# Designing a minibinder for a sterol carrier protein domain

The target is a sterol carrier protein domain-containing protein from Bacillaceae.

Target sequence: MNELAERFLEKFTLQGHIFSLIKHADIKVKFYCEQDTATIQIKNGQMSLLNDPEIICSEVKGDIQAIQQLFEGTETLRTLEKKGKLTITAPLRTTLLLESIFFLTKAHKNLAKVM

Starting binder: MSPKEEFEKFIEEPIETWSDYIKEVSKKGSPEMLALAIEIFTRDYELLMEILKTGDEEELARLLQ

In silico complex, binder last:
């Protein structure tokens, strides 16, 4: 899971226009897949991985296929949640930010393919 | 300030962030990227307004933390 999250973060940080979306955010989100977790911090206009499995924070839970689709940008967070493939436990402002991040990441990938 | 009034001010934060993002995409992106940005911002705004309209004080206060 950490490798999947690392690839997503590298791709995301190369998108300069995304900085304006996250520049004021200070959140931590734990992504759960069965027996594996990855915690992403969004702080100071940056996204990074935290190595703290005991941290209590917002959570996104799903099976490996749903988490992979999310990070690879083949499906949006909102679509996966509506299908019952992901469960989000987070404050509203965190949920909205996450939905926008993953939606815009998916849009960027699809635009690059079509062009 | 009431929870409703606090939530109304809370909504201003994403509006400003989305406006800044739209400006960047207008300069550096494509028409397709701009259309998608407008779509997600409109959906989020509609969600926030529905919550404001239907939420009671306890729900609004909980969502604001």
């Amino acid at each position: 899971m950490n490798e999947l999250a690392e690839r997503f973060l590298e791709k995301f940080t190369l998108q300069g226009h995304i900085f304006s979306l996250i520049k004021h955010a200070d959140i931590k989100v734990k992504f759960y897949c069965e027996q594996d977790t990855a915690t992403i911090q969004i702080k100071n206009g940056q996204m990074s991985l935290l190595n703290d499995p005991e941290i209590i924070c917002s959570e996104v839970k799903g099976d490996i296929q749903a988490i992979q689709q999310l990070f690879e940008g083949t499906e949006t967070l909102r679509t996966l949640e509506k299908k019952g493939k992901l469960t989000i436990t987070a404050p509203l402002r965190t949920t909205l930010l996450l939905e926008s991040i993953f939606f815009l990441t998916k849009a960027h990938k699809n635009l690059a393919k079509v062009m | 300030m009431s929870p409703k009034e606090e939530f109304e001010k809370f909504i201003e934060e994403p509006i400003e962030t989305w406006s800044d993002y739209i400006k960047e995409v207008s300069k550096k992106g494509s028409p397709e990227m701009l259309a998608l940005a407008i779509e997600i911002f409109t959906r989020d705004y509609e969600l926030l307004m529905e919550i404001l309209k239907t939420g009671d004080e306890e729900e609004l206060a909980r969502l604001l933390q």

All structures and binding changes here are computed predictions, not laboratory measurements.

## Helix 2 and the binder's tail

Problem: What do R43Q and D44I, neighbours on binder helix 2, do to the starting design?

Solution: The mutant is predicted to bind worse and is dropped. Binder R43 and D44 sit near like charges, target R78 and E99 respectively, but D44 also touches target L96 and hydrogen-bonds to S100. Isoleucine cannot make that bond, a possible cause, although the mutant has no reliable placement.

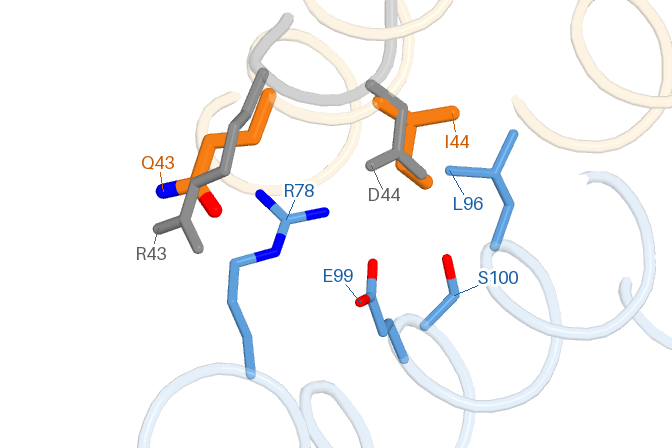
D44I and R43Q laid onto the earlier pose, with old side chains gray, new ones orange, and target R78, L96, E99 and S100 blue. The close-ups each come from a single predicted structure, whose polar contacts are dashed; only those that persist from model to model count as bonds in the text.

Problem: How does the binder fare with L48V on helix 2 and Q65R at its tail?

Solution: It ranks lower, so the start stands. Binder L48 rests against target L92 and L96, while Q65 grazes target P91. The shorter valine may not reach those leucines, but the new pose is uncertain and either replacement could be responsible.

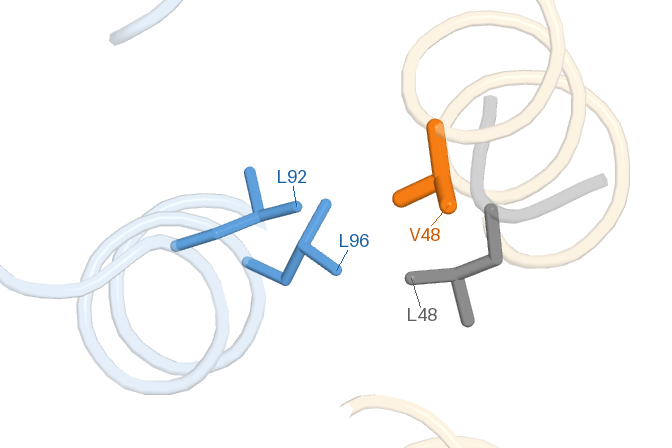
L48V beside target L92 and L96.

Problem: What follows from P3I and W18Y on helix 1, with I40L on helix 2?

Solution: The ranking is about unchanged, and the mutant is not kept. Binder position 3 makes no lasting contact either way. Y18 gains a hydrogen bond to target S100, and L40 adds target S100 and L104 to the existing F103 contact. Lost packing elsewhere, including binder L36 against target F103, may offset these gains.

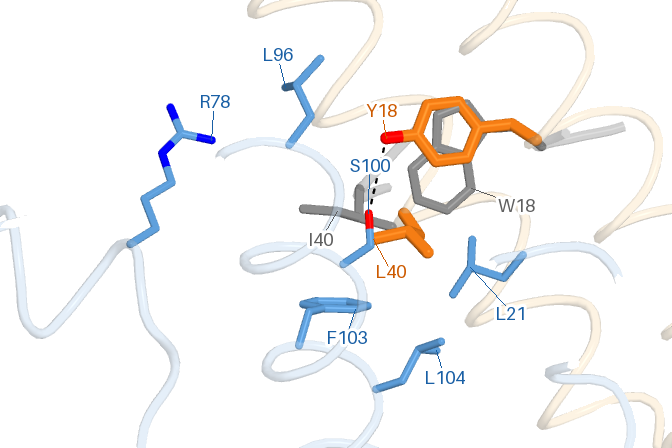
I40L and W18Y among target L21, S100, F103 and L104.

Problem: What happens with D20N and Y21R on helix 1, E32D on helix 2 and Q65E at the tail?

Solution: Predicted binding is worse, and the start remains. Binder D20 forms a salt bridge with target K23, and Y21 hydrogen-bonds to target H17 while touching I18 and L104. The other two positions make little contact. Putting arginine's charge beside nonpolar residues may be costly, but no dependable pose confirms this.

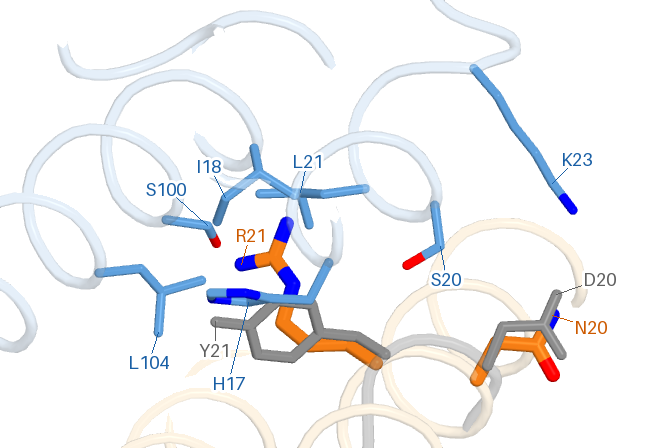
Y21R and D20N laid onto the earlier pose, near target H17, I18, K23 and L104.

Problem: What does Q65N do alone at the binder's last residue?

Solution: This mutant ranks lower and is set aside. Binder Q65 only brushes target P91, yet with the shorter amide the complex cannot be modelled confidently. The contacts do not explain why.

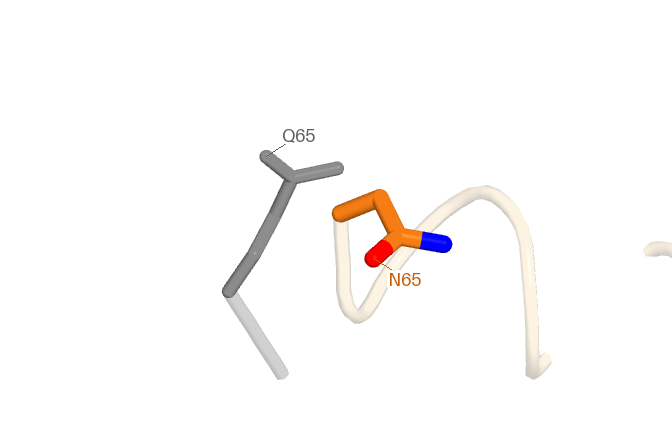
Q65N, with no target residue near enough to show.

## Along helix 2 and the loop before it

Problem: What comes of pairing S30Y, in the loop before helix 2, with I40L?

Solution: The pair is predicted to bind better and becomes the best design so far. Binder S30 has no regular partner, whereas Y30 lies against target H17 and H108. L40 extends its position's contacts from target F103 to E99, S100 and L104. The broader packing plausibly outweighs losing binder D20's salt bridge, though neither replacement can be credited alone.

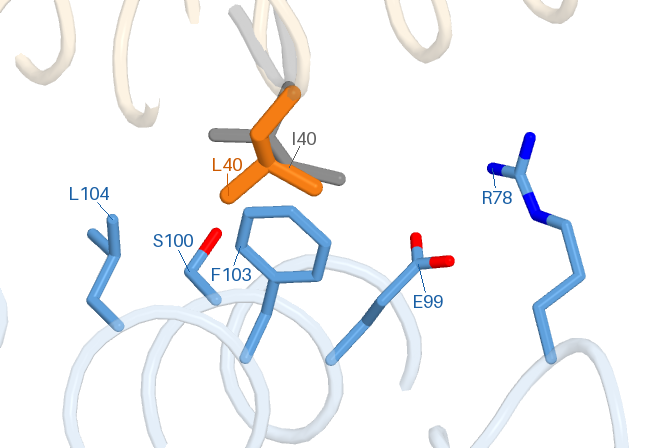
I40L facing target E99, S100, F103 and L104.

Problem: How do M33L, R43F and I51V, all on helix 2, affect this design?

Solution: The mutant ranks far lower and is discarded. Before the change, binder M33 touches target H17, L104 and H108, R43 forms a salt bridge with target E99, and I51 just reaches target L92. Losing the bridge or shortening position 51 could hurt, but without a trustworthy pose the cause stays open.

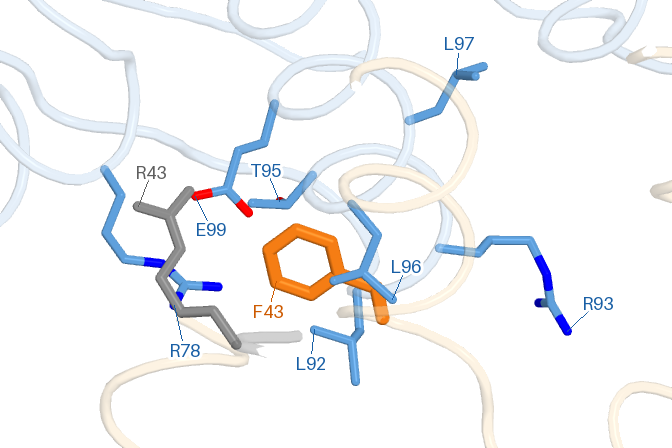
R43F laid onto the earlier pose, near target R78, L96 and E99.

Problem: What is the effect of D44Q alone, on helix 2?

Solution: It ranks higher and is carried forward. In the best design so far, binder D44 forms a salt bridge with target R78 and touches L96. Q44 gives up the bridge, keeps the packing, and hydrogen-bonds to target E99, S100 and the L96 backbone. A longer, neutral amide probably suits this spot because it can donate hydrogen bonds to oxygens that aspartate would repel.

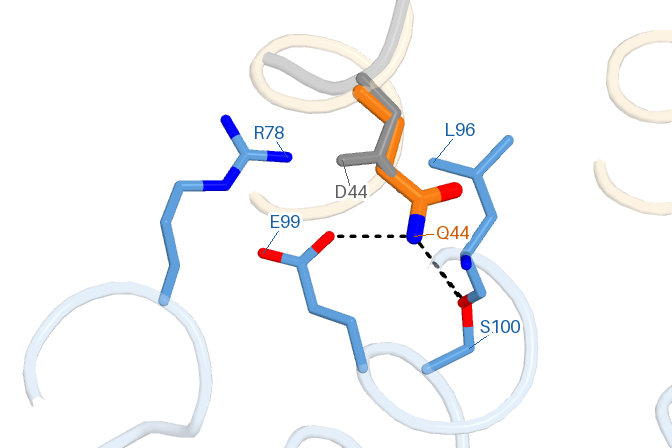
D44Q with target R78, L96, E99 and S100.

Problem: How does I51L, farther along helix 2, compare?

Solution: The mutant is predicted to bind better and is kept. Binder I51 skims target L92, while L51 packs against it. The two side chains are the same size, so moving the branch away from the backbone likely improves the fit. Leucine also tends to favor helices.

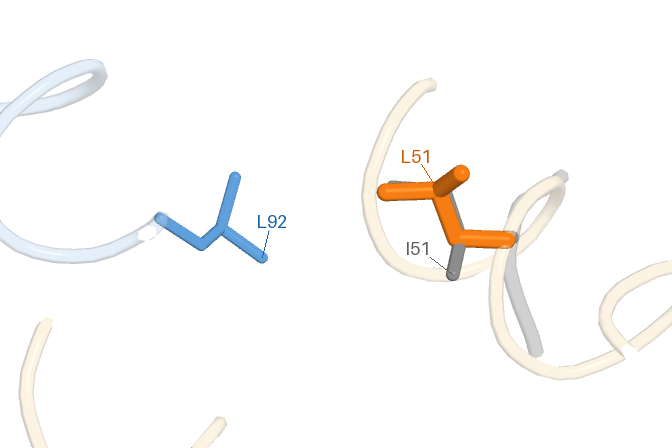
I51L next to target L92.

Problem: What results from L47K and L48K on helix 2, with L63Q on helix 3?

Solution: Predicted binding is far worse, and none is retained. Binder L47 leans on target R78, L48 covers target L92 and L96, and L63 shares a backbone hydrogen bond with target L92. The mutant sits differently, with all three positions out of steady contact. Charged lysines probably match this largely hydrophobic patch poorly.

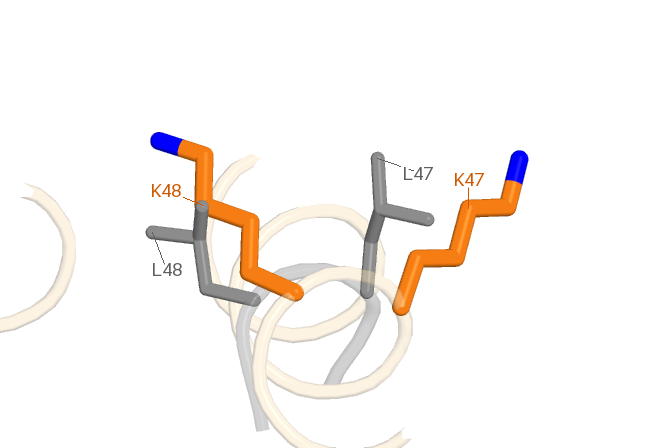
L48K and L47K, with the old binder laid onto the new pose and no target residue near enough to show.

## Helix 1 and its neighbours

Problem: Where do F10D and E13R on helix 1, plus F41V and L48Q on helix 2, leave the binder?

Solution: It ranks far lower, so the best design so far stands. Binder F10 and L48 both cover target L92 and L96, E13 pairs with target R93, and F41 lightly meets target L21 and S100. The mutant has no reliable pose. Polar groups against the leucines and a positive charge facing R93 are plausible causes.

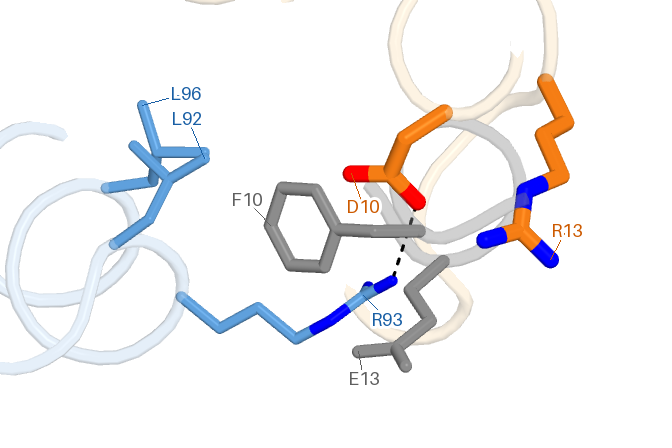
F10D and E13R beside target L92, R93 and L96.

Problem: What about T17L on helix 1, M33Q on helix 2 and Q65N at the tail?

Solution: This mutant ranks higher, and all three go forward. Binder L17 keeps threonine's contact with target L21, perhaps as a better hydrophobic match. Q33 retains target H17 but loses L104, and N65 now grazes target P91. Nearby, binder L64 gains a backbone hydrogen bond to target R93. Q65N alone ranks lower in the starting design, so it may simply be tolerated here.

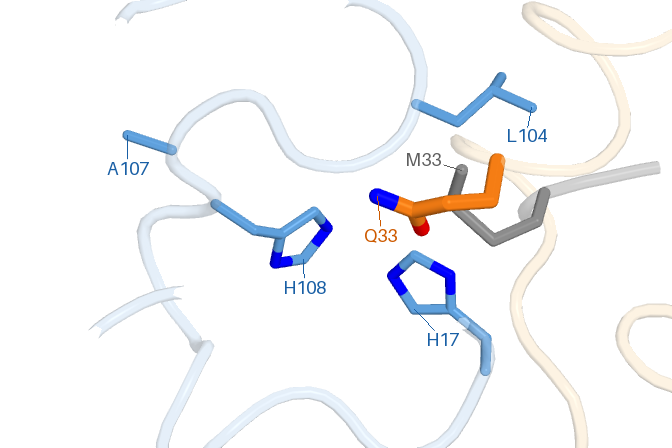
M33Q near target H17, L104, A107 and H108.

Problem: How do W18L and Y21T on helix 1 combine with L47F on helix 2?

Solution: The combination is predicted to bind worse and is dropped. Binder Y21 hydrogen-bonds to target H17 and packs against H17, L21 and L104, whereas T21 hardly reaches them. L18 gains only faint contacts, and F47 adds target L96 to its R78 contact. These gains may be too small to replace the tyrosine's contacts in this setting.

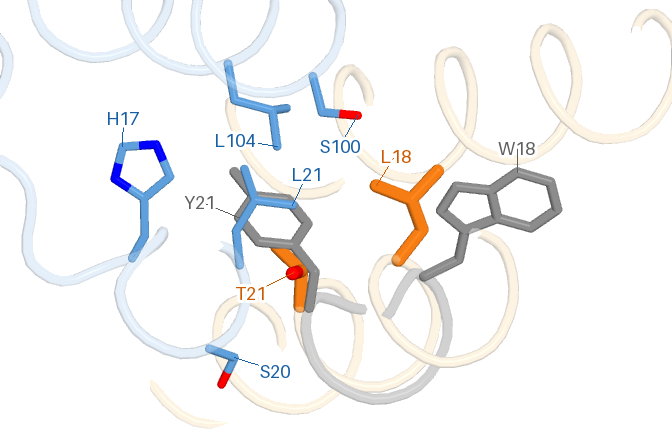
Y21T and W18L with target H17, S20, L21, S100 and L104.

Problem: What do L40G and R43Q on helix 2 do alongside N65Y at the tail?

Solution: The mutant ranks far lower and is not kept. Binder L40 spans target E99, S100 and F103, while G40 scarcely meets F103. Q43 turns a light contact with target R78 into a backbone hydrogen bond, and position 65 still skims target P91. Glycine is the likeliest cause, since it removes packing and tends to destabilize helices.

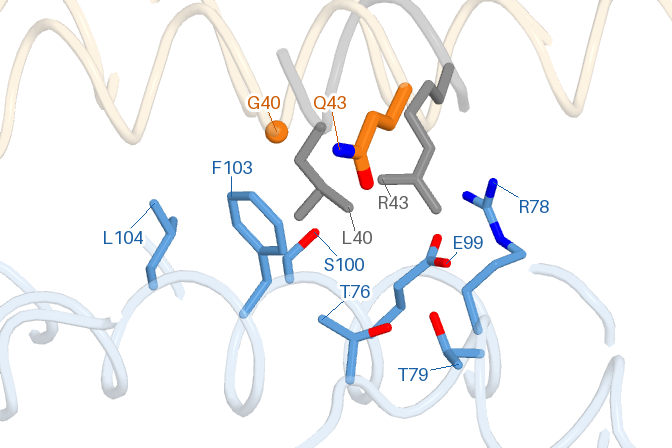
L40G and R43Q among target R78, E99, S100 and F103.

Problem: What happens when F10L, P14Q and Y21T on helix 1 join Y30T in the following loop?

Solution: The mutant is predicted to bind better and becomes the best design so far. Binder L10 keeps target R93 but loses L92, and Q14 reaches target L96 where proline has no steady contact. T21 retains only target L21, and T30 lets go of target G16 and H17.

Meanwhile, binder E24 settles against target I18 and F19 and hydrogen-bonds to the F19 backbone. Removing a helical proline and bulky rings may let helix 1 lie differently. That could explain why Y21T is tolerated here, though no replacement is isolated.

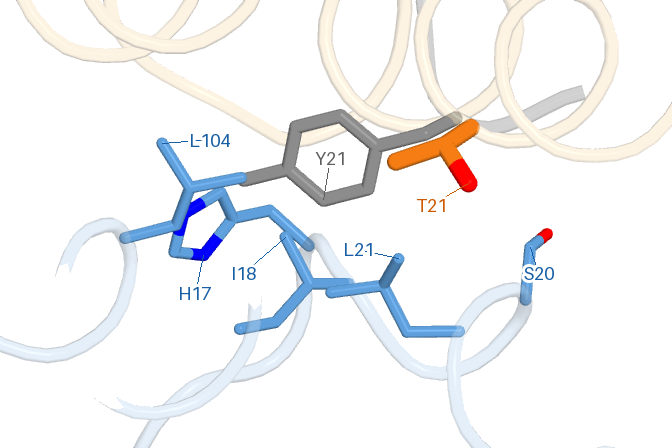
Y21T beside target H17, I18, S20, L21 and L104.

## The end of the bundle, at helices 1 and 3

Problem: How does the binder respond to F7D, early in helix 1?

Solution: It is predicted to bind far worse, so F7 stays. The phenylalanine ring lies against target L92, while aspartate finds no lasting partner. This single replacement suggests that nonpolar cover for L92 matters greatly.

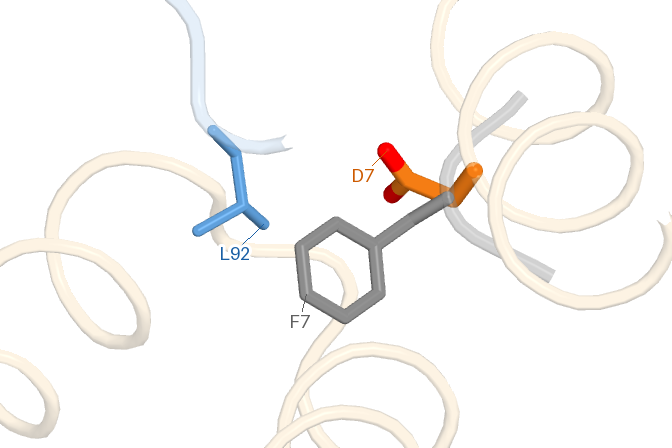
F7D with target L92.

Problem: What does E13D, also on helix 1, change?

Solution: The mutant ranks about level, and E13 is retained. Binder E13 forms a salt bridge with target R93, which the shorter aspartate loses. The bridge apparently adds little, or a new contact between binder T21 and target I18 compensates.

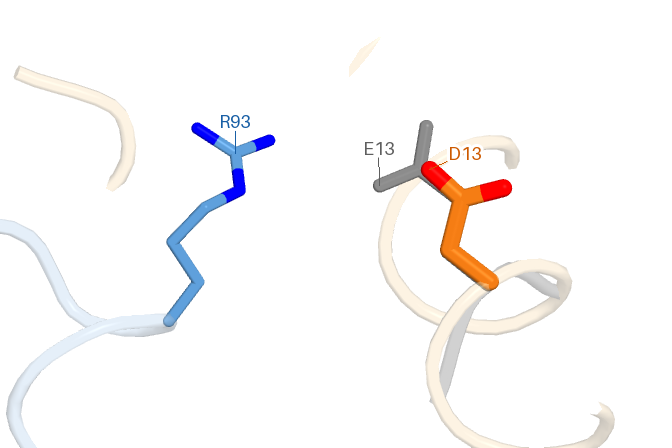
E13D with target R93.

Problem: What is the effect of L63V on helix 3?

Solution: Predicted binding is about the same, and L63 stays. Both residues touch target L92 and form a backbone-to-backbone hydrogen bond with it. That bond needs no particular side chain, which probably explains the tolerance.

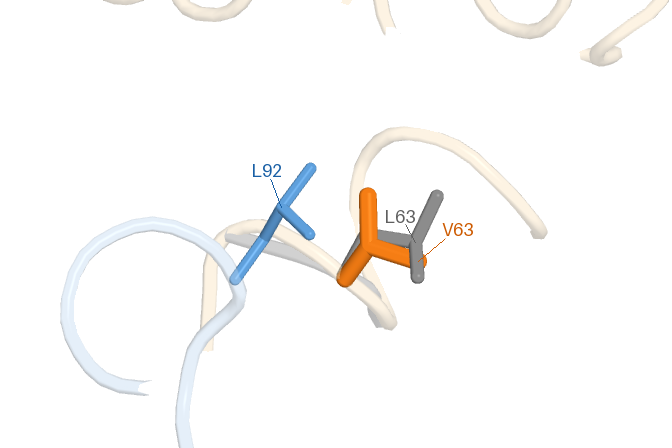
L63V next to target L92.

## The whole interface

The best design overall ranks far higher than the start and carries F10L, P14Q, T17L, Y21T, S30T, M33Q, I40L, D44Q, I51L and Q65N.

Final binder: MSPKEEFEKLIEEQIELWSDTIKEVSKKGTPEQLALAIELFTRQYELLMELLKTGDEEELARLLN

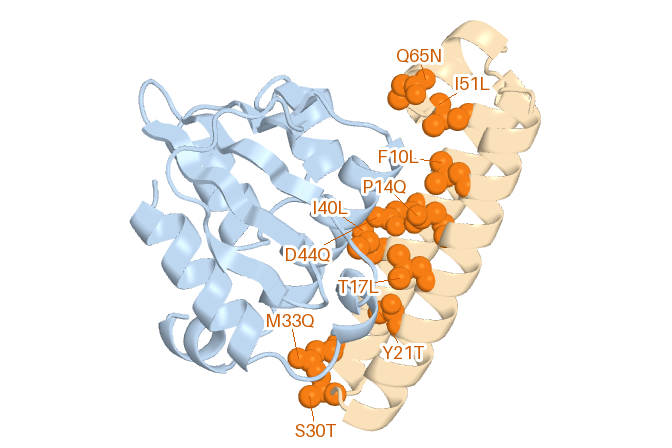
The final complex, with the target pale blue, the binder pale orange and side chains that differ from the start as orange spheres.

The predictions favor hydrophobic cover for target L92 and L96, supplied by binder F7, L48 and L63, with valine also acceptable at 63. Leucine is preferred to isoleucine at 51, although its L92 contact is not among the main ones in the final model. At binder position 44 they favor glutamine, a neutral hydrogen-bond donor for target E99, S100 and the L96 backbone.

With less certainty, because these replacements come in groups, they favor leucine at binder position 40 against target F103 and L104, and leucine at 17 against target L21. A small residue at binder position 21 appears acceptable when binder E24 engages target H17 through S20.

The predictions argue against aspartate at binder position 7. Combined replacements also warn against charge at 10 or 21, glycine at 40, isoleucine at 44, and shorter or polar side chains at 48. Individual salt bridges appear more dispensable than nonpolar packing and well-placed hydrogen bonds.